# A minibinder and a toxin subunit, step by step

The target is the toxin subunit of a toxin-antitoxin system from Pseudoclavibacter.

Target sequence: MADAPEIVEKSITFEAAPERLWSMLTEQESFASWYAFGGATIEAEPGGVLAVHWPEHGTFRGEVTLVESPRRFGYRLAAVPEEDPQPQNSTVVEFTIEPADGGSALTVRHSGFEDLEGLAADSTSAEIETMAWTAALPLLREALGEAPAEDLPLL

Starting binder: PSLADLVDFAERQLNALAVEVKDLEDDDGDDDEDERRRRKKGGIFLLNQFHVLLALFHKIMERHPEIDEAIQRAIRRLRRMDNRLFRRAKAQ

Backbone model:
């Protein structure tokens, strides 16, 4: 069977209500508290500016592609600092929030790796992002002030 | 995955990346310039993704000094690859 496009998909549950989780994804100071530790700029509307800053590494430019409050938020983000996003230098992140048993379920889907120049056919980029989201989502739970004890094997 | 699994993953990926960077430095010039540019761009993508990964690992592992030191060593190694790859291109 031909290879499917690489898609990284991770899900995690939270005690927080969907609206609270929404603010952690779409408000730039909140987003930077668990991701983009050097800060973020987020204009949460389709076509809006997104910029992600990592300490000692750089600023990645992006564009918001999807805003359906409080359920879906998505953006395209350049994989190279200081370049505008193009299909050959960027990937797509989409968050989906669903109500779940008194709280929320968050799914992140990260895609577009097959279009990356030079390495699109290699699964390494998707593997790195799989581990990055494995690390980032527990940090989001901690930023929400939820009990992270069940995640301590990672910590 | 355990903390040790994360460190092992990072070390394996750094080793693979170091080979990629070395191959880019040792290109004998028989490939056309567009192919060399694409391969270099791919290496830069991976290097940038790895920086984000290590920043996340570092944040998680700050409470484990012996494992955080391993991540810090990995970050320093990655920075040396940055300097070699970007500085060579900049000098040209």
């Amino acid at each position: 069977m031909a290879d499917a496009p690489e898609i990284v998909e991770k899900s995690i549950t939270f005690e927080a209500a969907p609206e609270r989780l929404w603010s952690m994804l779409t408000e730039q100071e909140s987003f930077a508290s668990w991701y983009a530790f050097g800060g973020a700029t987020i204009e949460a509307e389709p076509g809006g500016v997104l910029a992600v800053h990592w300490p000692e590494h750089g600023t990645f430019r992006g564009e918001v592609t999807l805003v359906e409050s409080p359920r879906r938020f998505g953006y395209r983000l350049a994989a190279v600092p200081e370049e505008d996003p193009q299909p050959q230098n960027s990937t797509v992140v989409e968050f989906t929030i669903e109500p779940a048993d008194g709280g929320s379920a968050l799914t992140v889907r990260h895609s577009g790796f097959e279009d990356l120049e030079g390495l699109a056919a290699d699964s390494t980029s998707a593997e790195i992002e799989t581990m990055a989201w494995t690390a980032a989502l527990p940090l989001l739970r901690e930023a929400l002030g939820e009990a992270p004890a069940e995640d301590l094997p990672l910590l | 995955p355990s903390l040790a699994d994360l460190v092992d993953f990072a070390e394996r990926q750094l080793n693979a990346l170091a080979v990629e960077v070395k191959d880019l430095e040792d290109d004998d010039g028989d490939d056309d310039e567009d192919e060399r540019r694409r391969r270099k761009k791919g290496g830069i993508f991976l290097l940038n993704q790895f920086h984000v990964l290590l920043a996340l690992f570092h944040k998680i592992m700050e409470r484990h000094p012996e494992i955080d030191e391993a991540i810090q060593r990995a970050i320093r190694r990655l920075r040396r690859m940055d300097n070699r790859l970007f500085r060579r291109a900049k000098a040209q």

None of these binders was made or tested; all structures and outcomes are computed.

## The central helix and its neighbours

Step 1. Would you estimate that the binder mutations p.His51Ser and p.Leu56Asn strengthen, weaken or preserve binding?

Prediction: They weaken it greatly. In the binder's central helix, His51 rests against target His57, while Leu56 fills a hydrophobic patch that includes target Phe37, Trp54 and Ala136. The variant cannot be placed reliably. Smaller, polar side chains probably suit these surfaces poorly, and the start remains the running best.

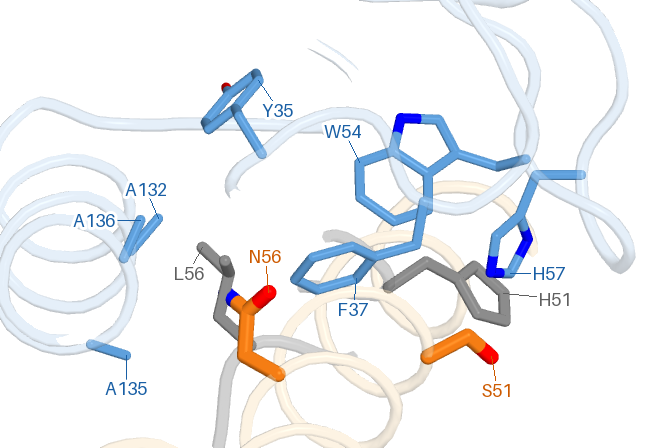
Mutations p.Leu56Asn and p.His51Ser, with old side chains gray, new ones orange, and target residues, including Phe37, Trp54 and His57, blue. Throughout, dashed lines are the polar contacts of just the one model drawn; the text follows the consensus of the predictions, so the two can differ.

Step 2. Would p.Phe45Ile with p.Gln49Ala hurt how the binder sticks?

Prediction: Yes, badly. Binder Phe45 lies among target loops bearing Val80 and Leu116, and binder Gln49 hydrogen-bonds to target Ser125 and Glu129. After mutation the binder shifts: isoleucine still reaches Val80, but alanine cannot make those bonds. Either loss could matter.

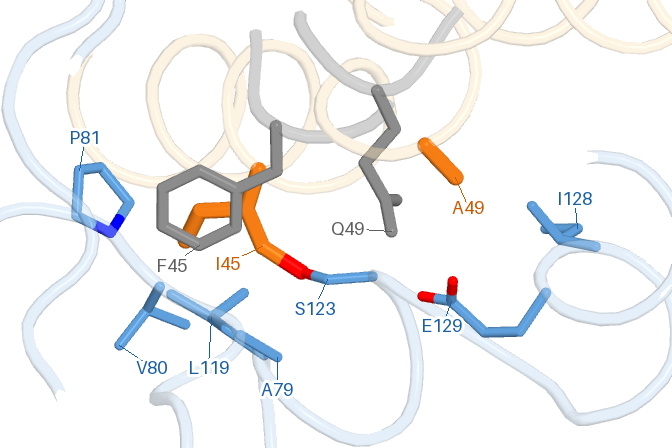
Mutations p.Phe45Ile and p.Gln49Ala near target Val80, Leu119 and Glu129, with the old binder overlaid on the new pose.

Step 3. Do p.Phe50Val and p.Lys59Tyr give the target a stronger partner than the running best?

Prediction: No, a much weaker one. Binder Phe50 normally covers target Ile128, and binder Lys59 lies along target Phe37 and Leu139. No dependable arrangement emerges for the variant, so contacts cannot tell us which mutation is responsible.

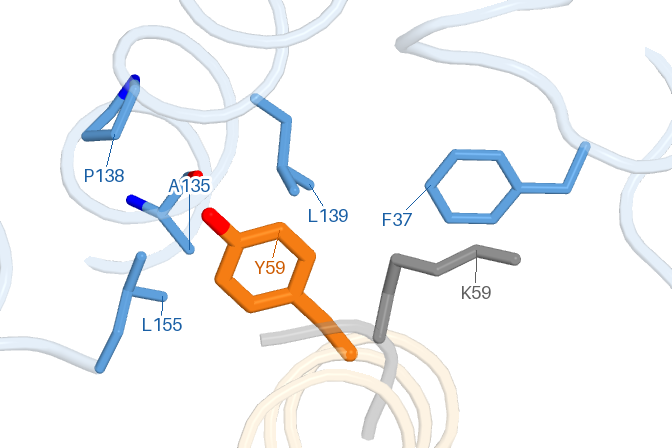
Mutation p.Lys59Tyr, overlaid on the earlier pose beside target Phe37 and Leu139.

Step 4. What is your estimate for p.Glu20Ala with p.Phe45Met: stronger, weaker or unchanged binding?

Prediction: Far weaker. Binder Glu20 only grazes target Leu119, whereas binder Phe45 sits snugly among the target's loops. Flexible methionine may replace the ring poorly, but the variant's placement is uncertain and neither mutation is tried alone.

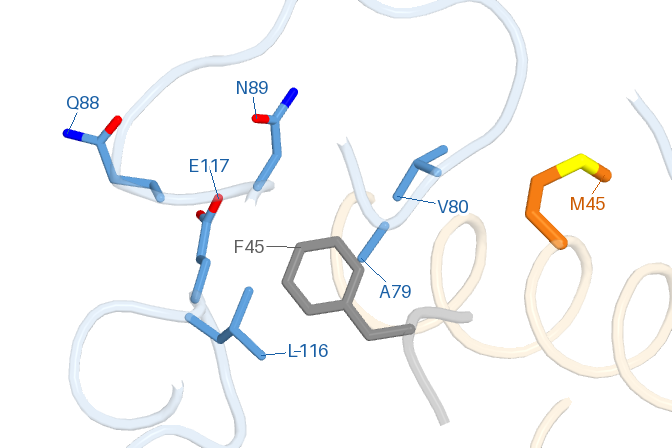
Mutation p.Phe45Met, overlaid on the earlier pose among target Val80, Asn89 and Leu116.

Step 5. Would p.Ser2Tyr with p.Val52Arg hurt the binder's hold?

Prediction: No, it should help greatly. Binder Ser2 has no steady contact, and tyrosine merely brushes target Pro153 and Leu154. Binder Arg52 keeps valine's contact with target Trp54 and adds a salt bridge to target Glu129. Its long stem and positive tip plausibly suit an aromatic ring beside an acid. Both mutations enter the running best.

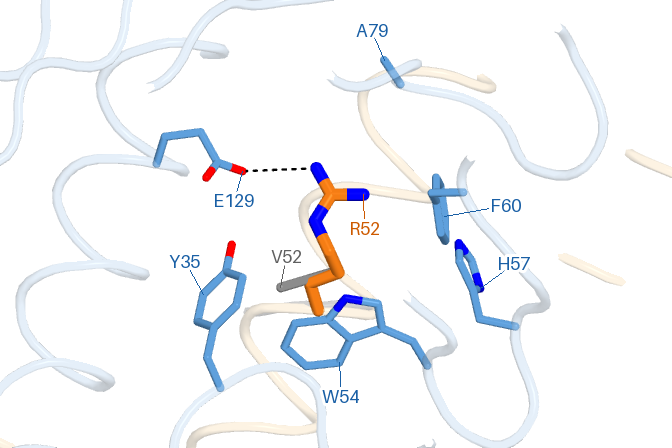
Mutation p.Val52Arg near target Tyr35, Trp54 and Glu129.

Step 6. Does p.Arg52Val alone make a stronger partner than the running best?

Prediction: No, a far weaker one. Valine still touches target Trp54, but the bridge to target Glu129 disappears. Because binder Tyr2 stays, this isolates the value of Arg52, which probably lies in that charge pairing.

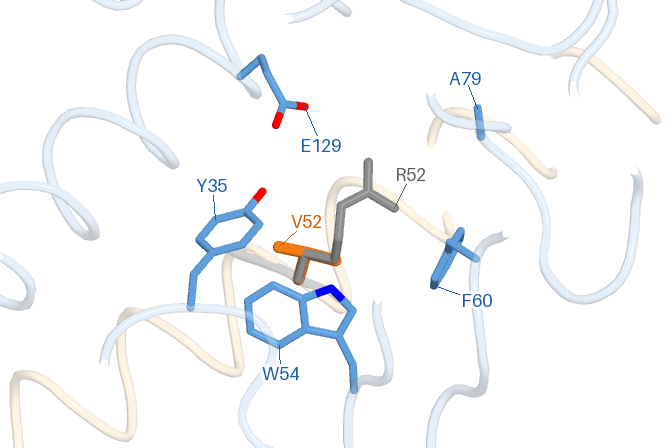
Mutation p.Arg52Val beside target Trp54 and Glu129.

## Around target Gly118 and Ile128

Step 7. Do you expect p.Arg39Glu to strengthen, weaken or preserve binding?

Prediction: It weakens it sharply. Both side chains only skim target Gly118, so contacts do not explain the result. One possibility is repulsion between the new negative charge and nearby target Glu117.

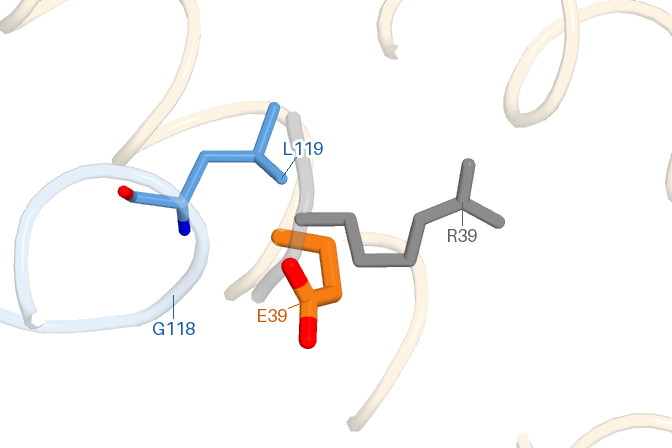
Mutation p.Arg39Glu near target Gly118 and Leu119.

Step 8. Would binding suffer from p.Phe9Pro with p.Arg38Trp?

Prediction: Yes, it would. Tryptophan lies more closely against target Glu117 and Gly118 than arginine does. However, binder Phe9 covers target Glu127, Ile128 and Met131, while proline hardly reaches Met131. Lost packing and a strained first helix may outweigh any gain.

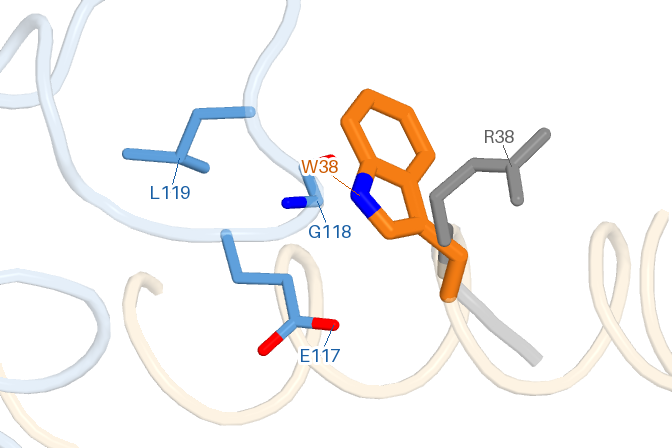
Mutation p.Arg38Trp beside target Glu117, Gly118 and Leu119.

Step 9. Does p.Phe50Leu offer the target a stronger partner?

Prediction: No, a roughly equivalent one. Leucine leans on target Ile128 just as phenylalanine does, suggesting that this contact needs hydrophobic bulk more than a ring. The running best keeps Phe50.

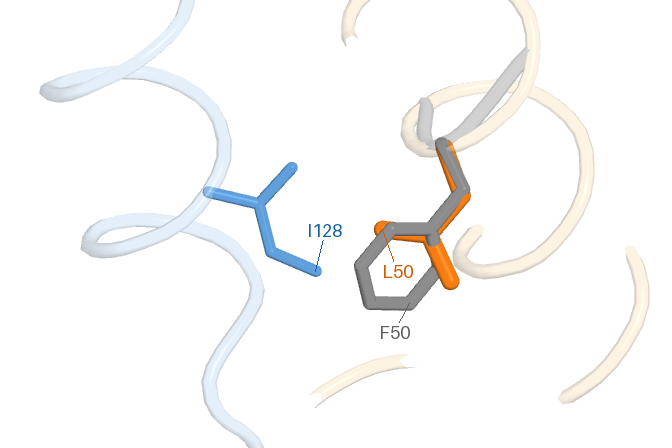
Mutation p.Phe50Leu next to target Ile128.

## Along the central helix

Step 10. How would you judge p.Phe45Ile with p.His51Pro: is binding strengthened, weakened or preserved?

Prediction: Severely weakened. The original residues meet the target's Val80 region and His57, respectively, and the variant finds no reliable fit. Proline lacks the backbone hydrogen that a helix uses for bonding, so it may distort the central helix.

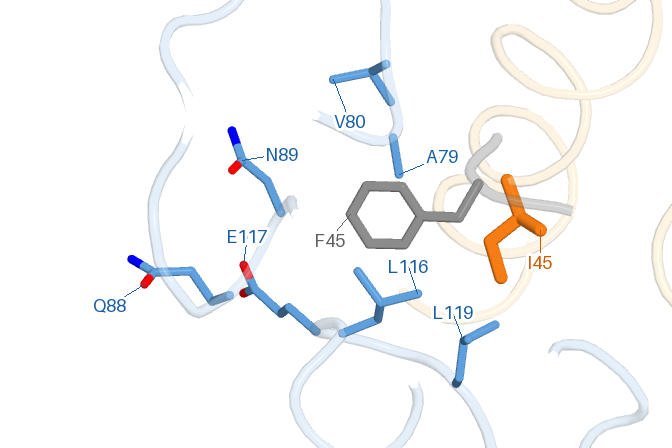
Mutation p.Phe45Ile, overlaid on the earlier pose near target Val80, Asn89 and Leu116.

Step 11. Would p.Phe45Ile hurt on its own?

Prediction: No, likely no real effect. Isoleucine gives up contacts around target Val80 but nestles against target Leu116 and Leu119. This points toward Pro51 as the trouble in step 10 and, less securely because that binder lacks Arg52, toward Ala49 in step 2. The running best keeps Phe45.

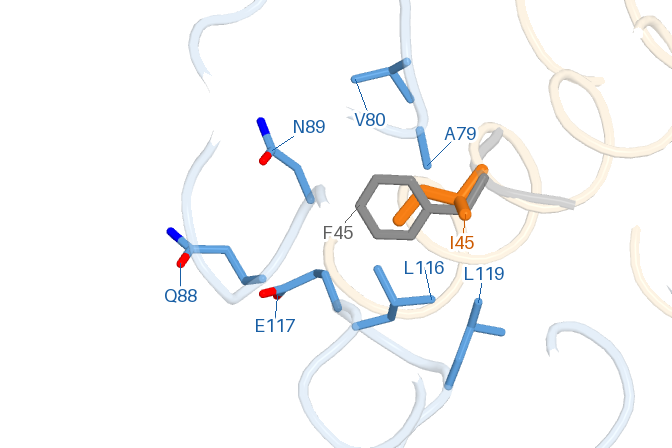
Mutation p.Phe45Ile among target Val80, Leu116 and Leu119.

Step 12. Could p.Gln49Leu with p.Leu56Met make a stronger partner than the running best?

Prediction: No, a much weaker one, with no trustworthy placement. Leucine cannot reproduce glutamine's hydrogen bonds to target Ser125 and Glu129, and methionine may fit poorly beside target Phe37 and Ala132. Their effects cannot be separated here.

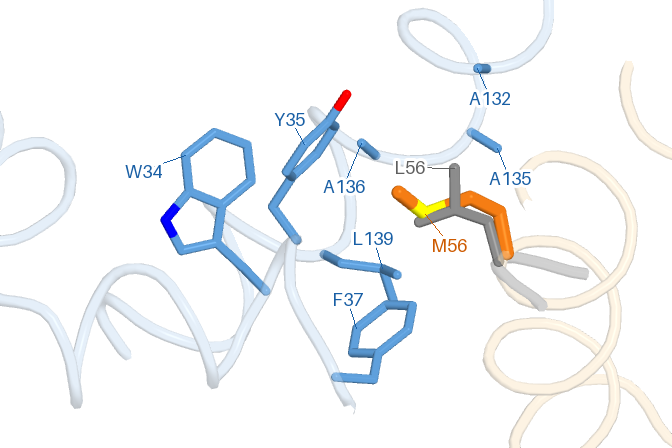
Mutation p.Leu56Met, overlaid on the earlier pose near target Phe37, Ala132 and Ala136.

Step 13. By your estimate, does p.Asn48Arg strengthen, weaken or preserve binding?

Prediction: It weakens it greatly. Binder Asn48 hydrogen-bonds to target His57 and the backbone of target Ala79. Arginine may be too long or too strongly charged for this niche, though the variant's position is too uncertain to tell.

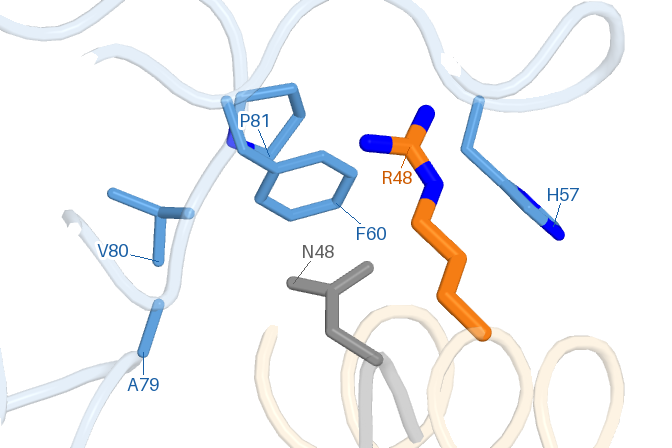
Mutation p.Asn48Arg, overlaid on the earlier pose beside target His57, Phe60 and Ala79.

Step 14. Would p.Leu56Gln loosen the binder's grip?

Prediction: Yes, by a lot. Glutamine still meets target Phe37, Ala132 and Ala136 but loses target Trp54 and Ala135, and binder Asn48 loses its bond to target Ala79. Burying a polar amide in a hydrophobic patch is probably costly, consistent with step 1.

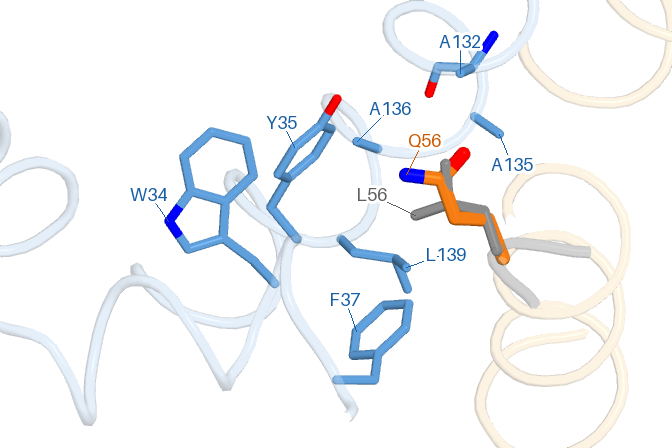
Mutation p.Leu56Gln among target Phe37, Ala132, Ala135 and Ala136.

## The margins of the interface

Step 15. Does the target get a stronger partner from p.Gly43Ile?

Prediction: Yes, a stronger one. Neither residue touches the target steadily, so direct contact does not explain it, although binder Phe45 now also reaches target Leu119. Replacing flexible glycine may steady the helix. Ile43 joins the running best.

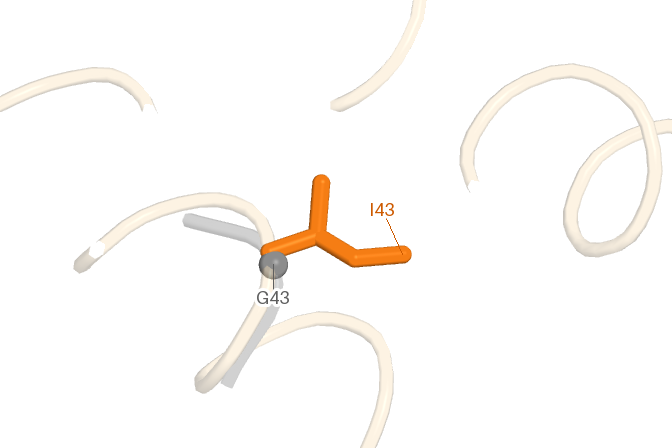
Mutation p.Gly43Ile, with no target residue near enough to draw.

Step 16. Would p.Tyr2Ser with p.Asp68Pro harm binding?

Prediction: No, it should change little. Neither original residue has a steady contact here. Both replacements touch target Leu155, and the binder's Leu3 and Ala4 form backbone hydrogen bonds with the target's tail. Added contacts evidently need not improve a design, and neither mutation is carried forward.

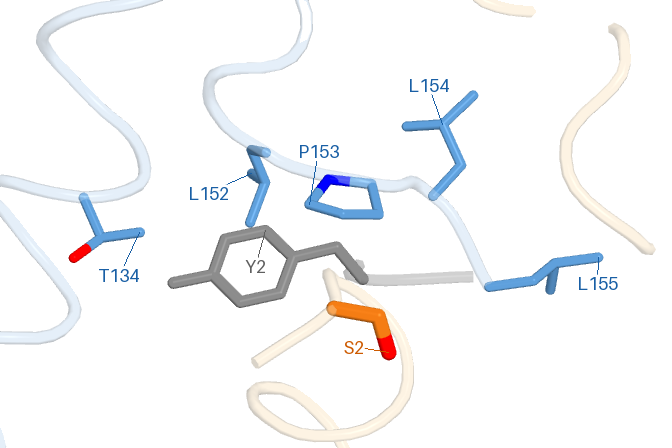
Mutation p.Tyr2Ser near target Pro153, Leu154 and Leu155.

## The niche at target His57

Step 17. Does p.Asn48His yield a stronger partner than the running best?

Prediction: No, a comparable one. Histidine keeps the hydrogen bond to target His57, loses the one to target Ala79 and adds packing against target Trp54. Unlike arginine, this compact polar ring seems to fit. Asn48 stays in the running best.

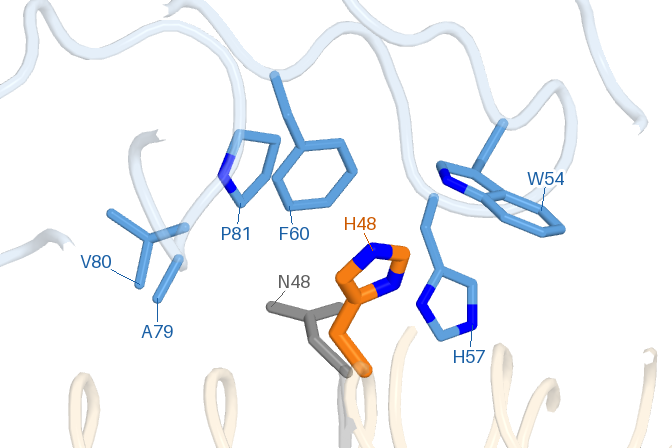
Mutation p.Asn48His among target Trp54, His57, Phe60 and Ala79.

## The whole interface

The best design overall comes from step 15. It carries p.Ser2Tyr, p.Gly43Ile and p.Val52Arg and is predicted to bind far better than the start.

Its sequence: PYLADLVDFAERQLNALAVEVKDLEDDDGDDDEDERRRRKKGIIFLLNQFHRLLALFHKIMERHPEIDEAIQRAIRRLRRMDNRLFRRAKAQ

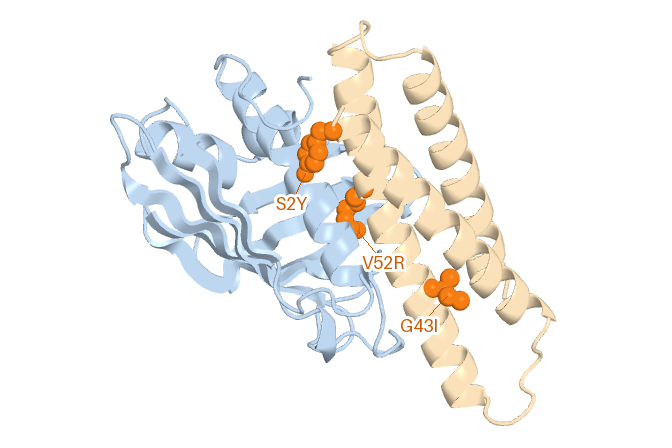
The final complex, with the target pale blue, the binder pale orange and side chains that differ from the start as orange spheres.

So what does this target want? The predictions favor a central helix that combines hydrophobic packing with well-placed polar groups. The clearest preferences are binder Arg52, reaching target Trp54 and Glu129, and binder Leu56, in the patch around target Phe37. Binder position 48 suits a compact hydrogen-bonding residue, asparagine or histidine. Position 45 accepts phenylalanine or isoleucine, position 50 accepts phenylalanine or leucine, and position 43 does better with isoleucine than glycine. Binder Phe9, Gln49, His51 and Lys59 look worth keeping, though that evidence comes only from paired mutations.

In the binder, the predictions argue against valine at 52, a polar amide at 56, arginine at 48, glutamate at 39 and, probably, proline within the helices that meet the target.